# Building a Nanobody Interface on an AlpA Family Regulator

The surface at issue combines two kinds of chemistry. A loop from Gly40 to Arg44 presents Phe42 and Pro43, and beside it runs a helix carrying Trp63 and Ala62 among charged residues: Glu59, Glu66, Arg67 and Glu69. A second helix, ending near Asp39, borders the patch. The target is an AlpA family phage regulatory protein from Hyphomicrobiales.

Target sequence: MENAVSEAVPTETVSFCSIAETCEITSLSRPTIWRLVRDGTFPRPVALTDRRNAFVRSEVNAWLRERIESRSAPVDA

The binder was a nanobody, a single antibody domain that usually grips its target through three loops, CDR1, CDR2 and CDR3. Residues are numbered sequentially along each chain, not by an antibody scheme. Nothing was tested at the bench: the structures and the effects on binding are all a model's predictions.

Starting nanobody: EVQLQASGGGLVQAGGSLRLSCAASGSITYFAGSAWYRQSPGKERELVAKSVGGLPSYADSVKGRFTISNDAAKNTVDLQMNSLKPEDTAVYYCNARVYYGLGSLLGRENVWGQGTQVTVSS

Backbone model:
């Protein structure tokens, strides 16, 4: 028991972000997020029901990490 | 697997315009980053334009004349080149960092397109 490695980590479960939560964690406005989605430079939302969409949290987090990584690689460098 | 196909090069007179396009094959979740590079004969390849998370930046030599953009409907990375000069003559290459897959299975790939020749005559 003490040496057992569990793969039942809750983080494997997909979790979602509402548009409001996505705006909060990215610090972007709703219109900006929808523009980036239309441009294909932000993860597209998924339909949860006929009337509700949400973003996938791990995908939004990947987008955030990419922005952080890119600040150290200016165009002229 | 993702592949990029570049197109739109050619011969144009100075002062003219060209639009380069780089189409991604396969299903992608989004473009994390995209860039256009160019290489002139006898010179090292240089970064011309870059877009990360939809935020563009440009080399000083092309700022104000070139515009990088993405189009999700066409699955492309484009470079609009206006007010072309003979010194813009080069082979142009697109590069993209793409995410594909779903959720926790999201993968990332850095892909290069084939070069496309742009020749600007005086």
């Amino acid at each position: 028991m003490e040496n057992a490695v569990s793969e039942a980590v809750p983080t494997e479960t997909v979790s979602f972000c509402s548009i409001a939560e996505t705006c909060e964690i990215t610090s972007l406005s709703r219109p900006t997020i929808w523009r980036l989605v239309r441009d294909g430079t932000f993860p597209r939302p998924v339909a949860l029901t006929d009337r509700r969409n949400a973003f996938v949290r791990s995908e939004v987090n990947a987008w955030l990490r990419e922005r952080i990584e890119s600040r150290s690689a200016p165009v002229d460098a | 697997e993702v592949q990029l196909q570049a197109s739109g090069g050619g011969l144009v007179q100075a002062g003219g315009s060209l639009r380069l396009s780089c189409a991604a094959s396969g299903s992608i979740t989004y473009f994390a980053g995209s860039a256009w590079y160019r290489q002139s004969p006898g010179k090292e390849r240089e970064l011309v334009a870059k877009s990360v998370g939809g935020l563009p930046s440009y080399a000083d030599s092309v700022k104000g004349r070139f515009t990088i953009s993405n189009d999700a409907a066409k699955n492309t990375v484009d470079l609009q080149m206006n007010s072309l000069k003979p010194e813009d003559t080069a082979v142009y290459y697109c590069n993209a960092r793409v995410y594909y897959g779903l959720g926790s299975l999201l993968g990332r790939e850095n892909v290069w397109g084939q070069g496309t020749q742009v020749t600007v005559s005086s």

The model could not place this starting design reliably on the target, so its contacts were unknown. It served as the first incumbent, the design each mutant had to beat.

## 1. Positions 29, 30, 57 and 104

The first mutant combined threonine 29 to tryptophan and tyrosine 30 to lysine in CDR1, serine 57 to phenylalanine in CDR2, and serine 104 to lysine in CDR3. What the old residues touched was unknown. The set was predicted to destabilize the complex, and the incumbent stayed. The mutant had no reliable pose either, so no contact explains the result.

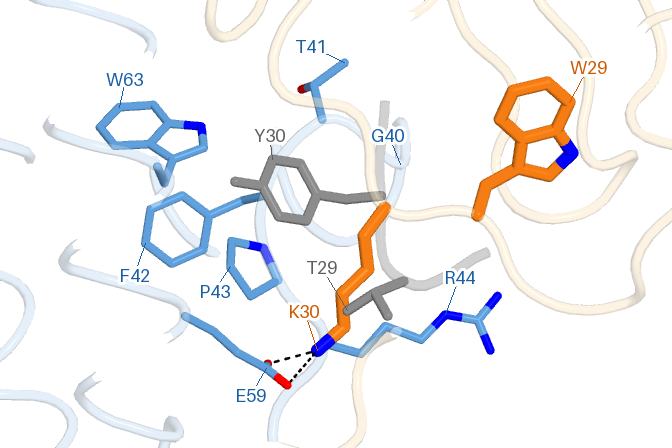
Close-up of threonine 29 to tryptophan and tyrosine 30 to lysine, with old side chains gray, new ones orange and target residues, including Phe42, Pro43, Glu59 and Trp63, blue. The close-ups each come from a single predicted structure, whose polar contacts are dashed; the discussion ignores those that don't recur across predictions.

## 2. Positions 28 and 32

Two CDR1 mutations came next: isoleucine 28 to tyrosine and alanine 32 to arginine. The original contacts were again unresolved. The predicted effect was negative, and neither mutation was kept. With no dependable pose, the cause remains open.

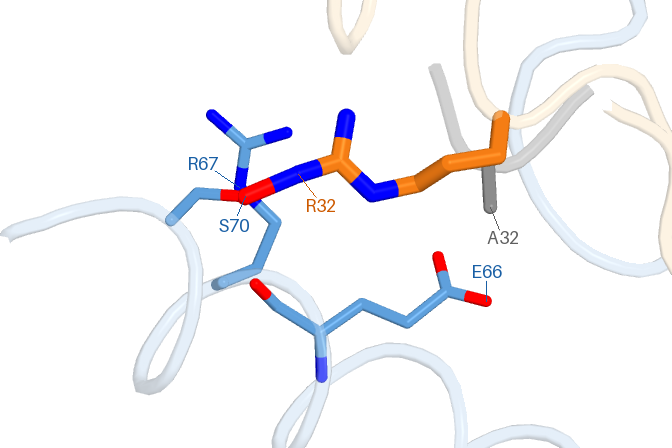
Close-up of alanine 32 to arginine, with target residues Glu66, Arg67 and Ser70.

## 3. Positions 58 and 99

This mutant carried tyrosine 58 to serine in CDR2 and tyrosine 99 to phenylalanine in CDR3, a change that removes only a hydroxyl group. Neither tyrosine had a known partner. Predicted affinity was about the same, so the incumbent remained. The interface was still unresolved, and the contacts cannot say why.

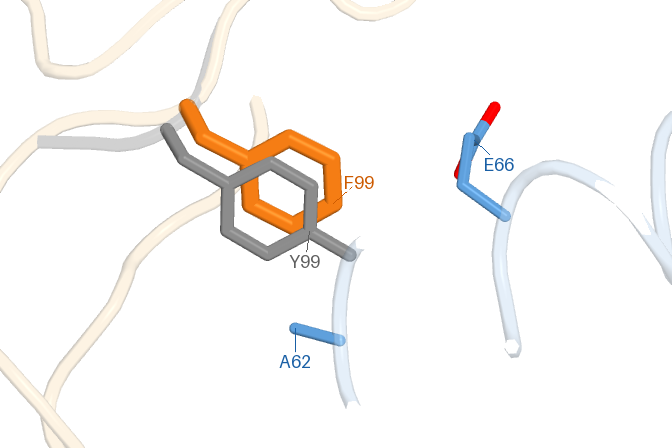
Close-up of tyrosine 99 to phenylalanine, with target residues Ala62 and Glu66.

## 4. Positions 34 and 53

Serine 34 to methionine in CDR1 was paired with glycine 53 to leucine in CDR2. Both add nonpolar bulk, at sites whose surroundings were unknown. The model predicted essentially no change, and the incumbent held. No trustworthy contacts emerged.

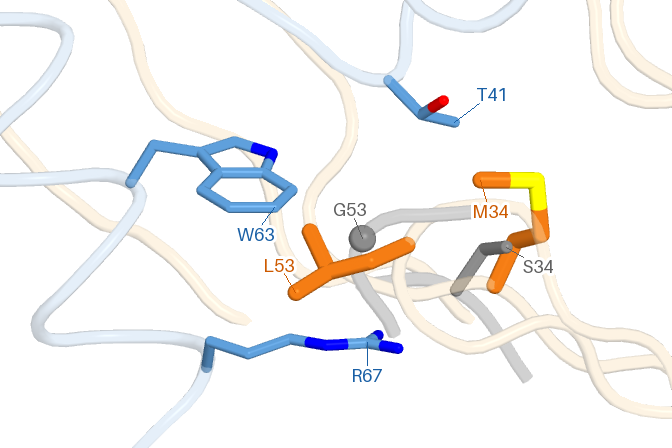
Close-up of serine 34 to methionine and glycine 53 to leucine, with target residues Thr41, Trp63 and Arg67.

## 5. Positions 52, 58, 97 and 99

Here valine 52 became leucine and tyrosine 58 asparagine in CDR2, while arginine 97 became asparagine and tyrosine 99 aspartate in CDR3. The old contacts were undefined. Predicted binding was again nearly level with the incumbent, which was retained. Without a settled pose, any opposing effects within the set cannot be separated.

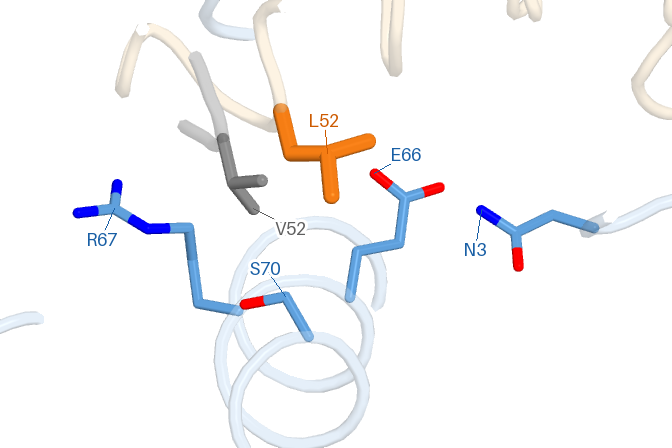
Close-up of valine 52 to leucine, with target residues Asn3, Glu66, Arg67 and Ser70.

## 6. Positions 30, 54, 101 and 103

The mutations were tyrosine 30 to valine in CDR1, glycine 54 to alanine in CDR2, and glycine 101 to asparagine with glycine 103 to glutamate in CDR3. None of the old residues had an established contact. Predicted affinity was lower, and the incumbent stayed. The pose remained uncertain, leaving the loss unexplained.

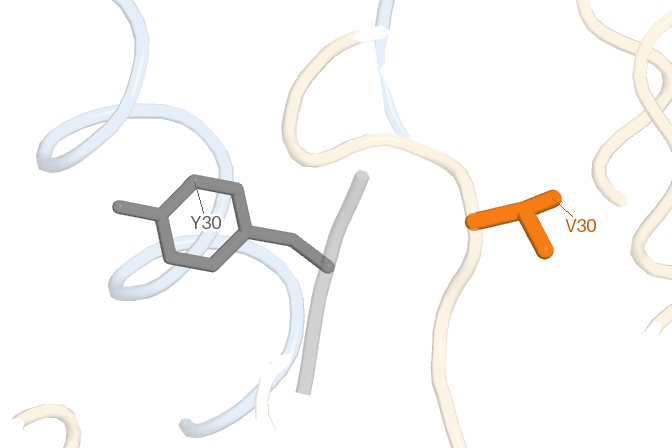
Close-up of tyrosine 30 to valine, with the old binder laid onto the new pose and no target residue close enough to be drawn.

## 7. Positions 30 and 101

This mutant joined tyrosine 30 to phenylalanine in CDR1 with glycine 101 to tyrosine in CDR3, both starting from unknown contacts. The pair was predicted to stabilize the complex greatly, and it became the incumbent.

The interface was now well defined. Phe30 lay against Thr41, Phe42, Pro43, Ala62 and Trp63, while Tyr101 contacted Glu59 and hydrogen-bonded to it. A likely reason is that nonpolar, aromatic Phe30 suits its largely nonpolar surroundings, though the pair was never split.

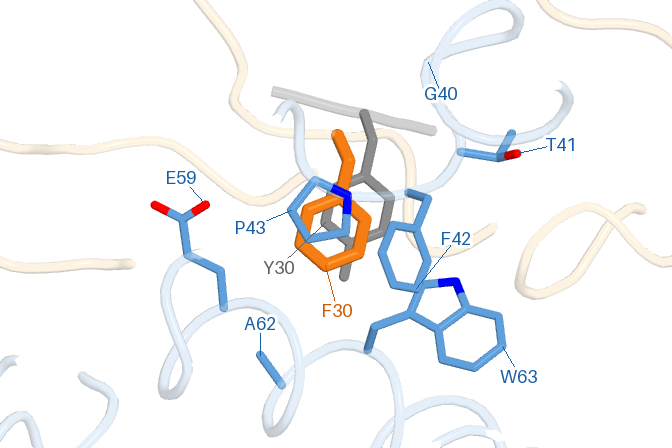
Close-up of tyrosine 30 to phenylalanine, with target residues including Thr41, Phe42, Pro43, Ala62 and Trp63.

## 8. Positions 31, 99, 106 and 107

Phenylalanine 31 to glutamine changed a CDR1 residue whose backbone hydrogen-bonded to the backbone of Gly40. In CDR3, tyrosine 99 to tryptophan replaced a side chain that lay on Val9, Ala62 and Glu66 and hydrogen-bonded to Glu66. Leucine 106 to tryptophan altered a neighbor of Glu59 that also made a backbone pairing with Val9, and glycine 107 to valine altered a residue with only marginal contact.

Predicted affinity was far lower, and the incumbent stayed. Gln31 gained hydrogen bonds to Glu59 and the backbone of Arg44, but the Gly40 and Val9 backbone bonds disappeared, and Phe30 lost Thr41 and Phe42. Those losses may have outweighed the gains; no single mutation can be blamed.

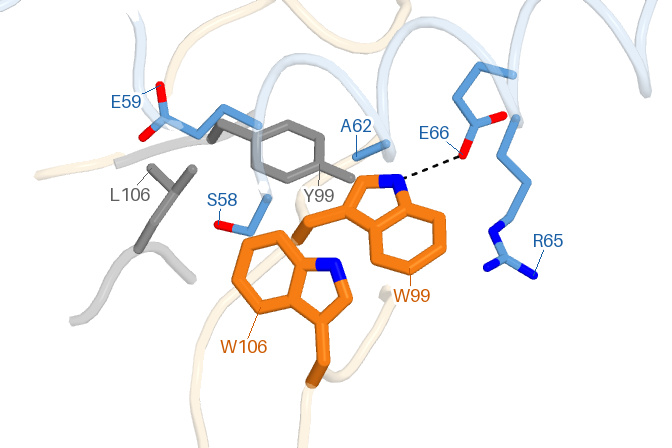
Close-up of tyrosine 99 to tryptophan and leucine 106 to tryptophan, with the old binder laid onto the new pose and target residues including Ser58, Glu59, Ala62 and Glu66.

## 9. Positions 55 and 99

Leucine 55 to isoleucine was a subtle change in CDR2, where the old residue only grazed Arg67. Tyrosine 99 to arginine replaced the CDR3 side chain touching Val9, Ala62 and Glu66.

The predicted effect was positive, and both mutations were carried forward. Ile55 still only grazed Arg67. Arg99 gave up Val9 and Ala62 but formed a salt bridge with Glu66, and this pairing of opposite charges plausibly helped.

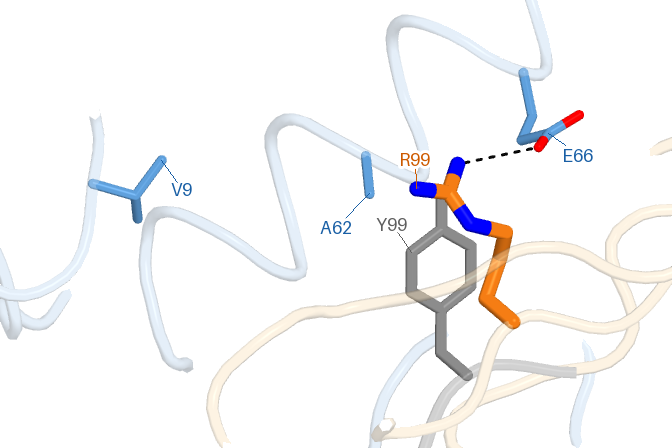
Close-up of tyrosine 99 to arginine, with target residues Val9, Ala62 and Glu66.

## 10. Positions 50 and 53

Both mutations fell in CDR2. Lysine 50 to glutamine removed a positive charge near Pro74 and Val75, and glycine 53 to leucine added a side chain near Leu36 and Arg67. The old contacts were slight in both cases.

The pair was predicted to destabilize the complex strongly, so the incumbent remained. The model no longer gave a dependable pose, and the faint earlier contacts do not explain so large a drop.

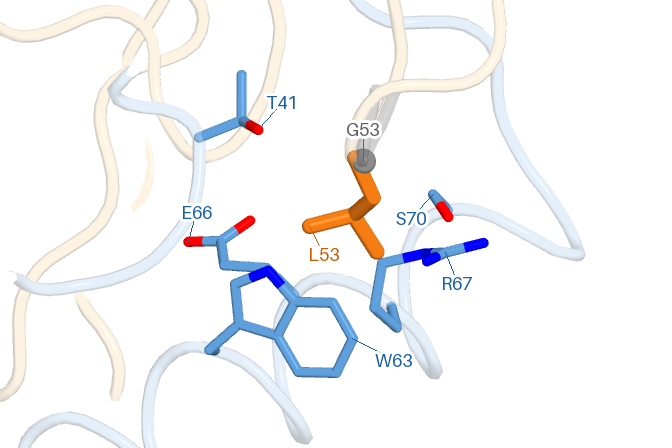
Close-up of glycine 53 to leucine, with the mutant laid onto the earlier design's pose and target residues including Trp63, Glu66 and Arg67.

## 11. Positions 29, 33, 99 and 106

In CDR1, threonine 29 to aspartate changed a residue resting on Pro43 and Glu59, and glycine 33 to methionine changed one without steady contact. In CDR3, arginine 99 to isoleucine removed the salt bridge to Glu66, and leucine 106 to isoleucine reshaped a side chain lying on Glu59.

Predicted affinity fell sharply, and none of the four was kept. The reliable pose vanished too. Losing the positive charge opposite Glu66 may have contributed, but the set does not isolate it.

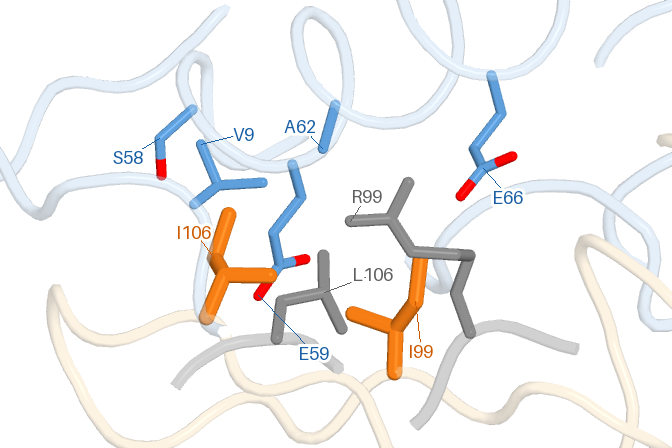
Close-up of arginine 99 to isoleucine and leucine 106 to isoleucine, with target residues including Val9, Glu59, Ala62 and Glu66.

## 12. Positions 31, 50, 53 and 107

Phenylalanine 31 to tryptophan kept an aromatic residue where the backbone paired with Gly40. Lysine 50 to glutamine and glycine 53 to leucine returned, again replacing residues with slight contacts. Glycine 107 to valine changed a CDR3 position without steady contact.

This time the complex was predicted to be more stable, and the mutant became the incumbent. Trp31 kept the backbone bond and also lay against Gly40. Leu53 reached Trp63, Glu66 and Arg67, with a backbone hydrogen bond to Arg67. Its added nonpolar surface may have helped, but only in this context: with Gln50 alone, the same leucine had accompanied a large predicted loss.

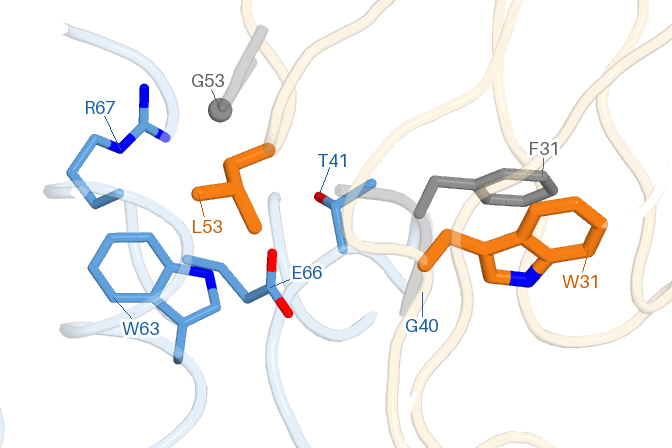
Close-up of phenylalanine 31 to tryptophan and glycine 53 to leucine, with target residues Gly40, Thr41, Trp63, Glu66 and Arg67.

## 13. Positions 97 and 105

Arginine 97 to leucine removed a CDR3 salt bridge to Glu66. Leucine 105 to serine altered a neighbor with no steady target contact.

The predicted effect was close to neutral, and the incumbent stayed. Leu97 merely skimmed Glu66, while the binder's Arg108 settled against Glu66 and lost its salt bridge to Glu69. Other arginines nearby may have covered for the missing charge.

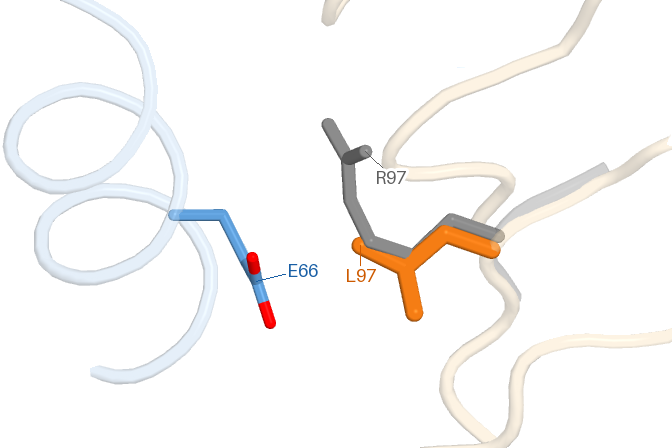
Close-up of arginine 97 to leucine, with target residue Glu66.

## 14. Positions 53, 55, 101 and 106

Leucine 53 to lysine replaced the side chain on Trp63, Glu66 and Arg67, and isoleucine 55 to threonine replaced one on Arg67. In CDR3, tyrosine 101 to methionine removed the hydrogen-bonding partner of Glu59, and leucine 106 to isoleucine again changed a residue beside Glu59.

The set was predicted to be strongly destabilizing, and the incumbent held. The whole binder shifted. Lys53 lost Trp63 and sat by Arg67 and Ser70, and Met101 barely met Glu59. Placing lysine near Arg67, a like charge, may have hurt, although all four changes were entangled.

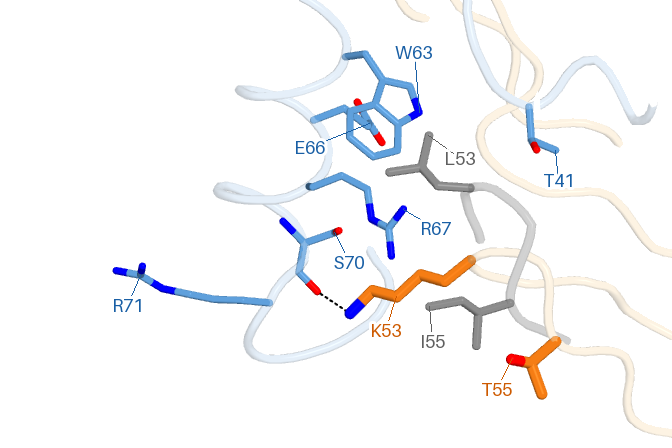
Close-up of leucine 53 to lysine and isoleucine 55 to threonine, with target residues including Trp63, Glu66, Arg67 and Ser70.

## 15. Positions 52, 54, 55 and 97

Three mutations were in CDR2: valine 52 to isoleucine, near Arg67 and Ser70; glycine 54 to serine, near Leu36 and Thr41; and isoleucine 55 to tyrosine, which had lain on Arg67. The fourth, arginine 97 to asparagine, removed the CDR3 salt bridge to Glu66.

Predicted affinity hardly moved, and the incumbent was kept. Ser54 gained hydrogen bonds to Asp39 and Thr41, whereas Tyr55 and Asn97 had no steady contact. The new polar contacts may have balanced those losses.

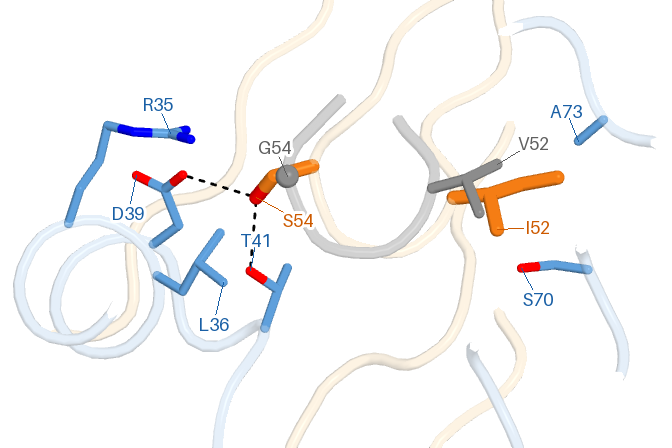
Close-up of valine 52 to isoleucine and glycine 54 to serine, with target residues including Leu36, Asp39, Thr41 and Ser70.

## 16. Positions 27, 30, 106 and 107

Serine 27 to glycine trimmed a CDR1 residue near Arg44. Phenylalanine 30 to tyrosine restored a hydroxyl to the side chain set among Thr41, Phe42, Pro43, Ala62, Trp63 and Glu66. Leucine 106 to tryptophan enlarged the CDR3 residue on Glu59, and valine 107 to glycine reversed an earlier change.

The predicted effect was strongly negative, so the incumbent stayed. Tyr30 gained a hydrogen bond to Glu66 but lost Ala62, and Trp106 reached both Glu59 and Ala62. Elsewhere, Arg97 lost its salt bridge to Glu66 and Tyr101 its hydrogen bond to Glu59. Those lost polar contacts may account for part of the drop.

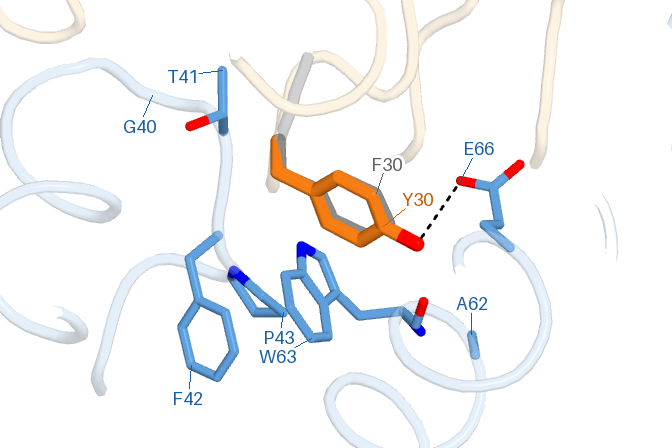
Close-up of phenylalanine 30 to tyrosine, with target residues including Phe42, Pro43, Ala62, Trp63 and Glu66.

## 17. Positions 55 and 108

Isoleucine 55 to tryptophan enlarged the CDR2 residue lying on Arg67. Arginine 108 to threonine removed a CDR3 side chain that formed salt bridges with Glu66 and Glu69.

The model predicted about the same affinity, and the incumbent remained. Trp55 turned to Leu28, Thr32 and Leu36, while Thr108 only brushed Glu66. The new nonpolar contacts may have offset the lost charge pairs.

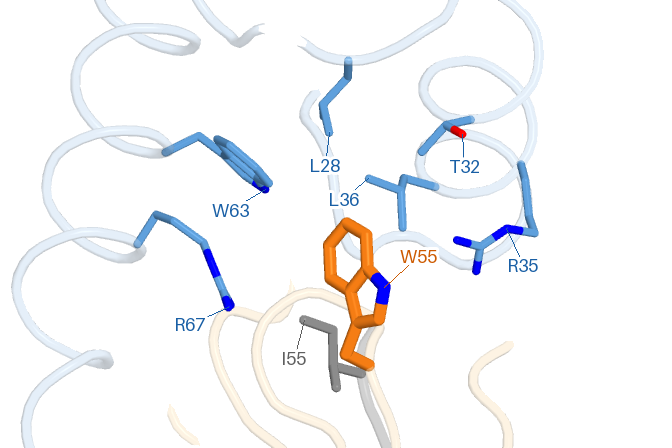
Close-up of isoleucine 55 to tryptophan, with target residues including Leu28, Thr32, Leu36 and Arg67.

## The best design

The twelfth mutant was the overall best, with a predicted affinity far above that of the starting nanobody and a confidently modelled interface.

Final nanobody: EVQLQASGGGLVQAGGSLRLSCAASGSITFWAGSAWYRQSPGKERELVAQSVLGIPSYADSVKGRFTISNDAAKNTVDLQMNSLKPEDTAVYYCNARVRYYLGSLLVRENVWGQGTQVTVSS

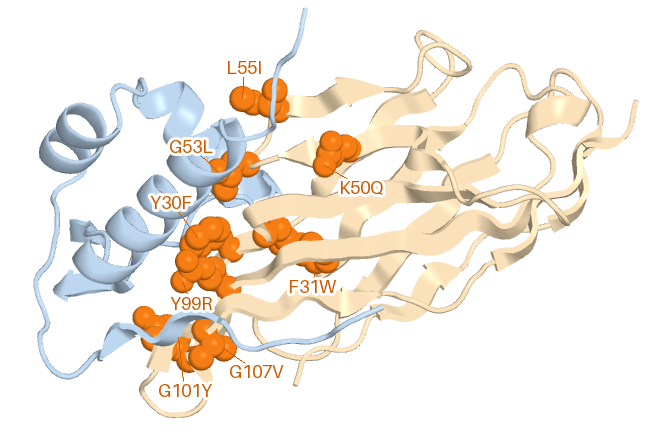
The whole final complex, with the target pale blue, the binder pale orange and the side chains that differ from the start shown as orange spheres.

## What this target wants from a binder

The predictions favor a nonpolar aromatic at binder position 30, set among Phe42, Pro43, Ala62 and Trp63. Phenylalanine appeared in the large gain, while lysine, valine and a return to tyrosine all appeared in mutants that fared worse, though always with other changes. Position 31 favors an aromatic residue that keeps its backbone bond to Gly40; tryptophan was in a gain and glutamine in a large loss.

The acidic helix favors positive charge. Arginine 99, facing Glu66, is the best supported example, since gaining it accompanied a rise and losing it a steep fall. Arginines 97 and 108 also reach this patch, but each was replaced without a clear predicted cost, so neither looks essential alone. Tyrosine 101 suits Glu59 through contact and a hydrogen bond.

Leucine 53 can cover Trp63 and the neighboring helix, but its benefit depends on its companions, and lysine there came with a large loss. Position 55 seems tolerant: isoleucine, tyrosine and tryptophan were all compatible with similar predicted affinity. Leucine 106 is best left alone, because tryptophan and isoleucine each appeared twice, always in much weaker predicted binders, though never by themselves.

Above all, the predictions favor keeping the nonpolar center and the charged rim together, and judging each mutation in the company it keeps.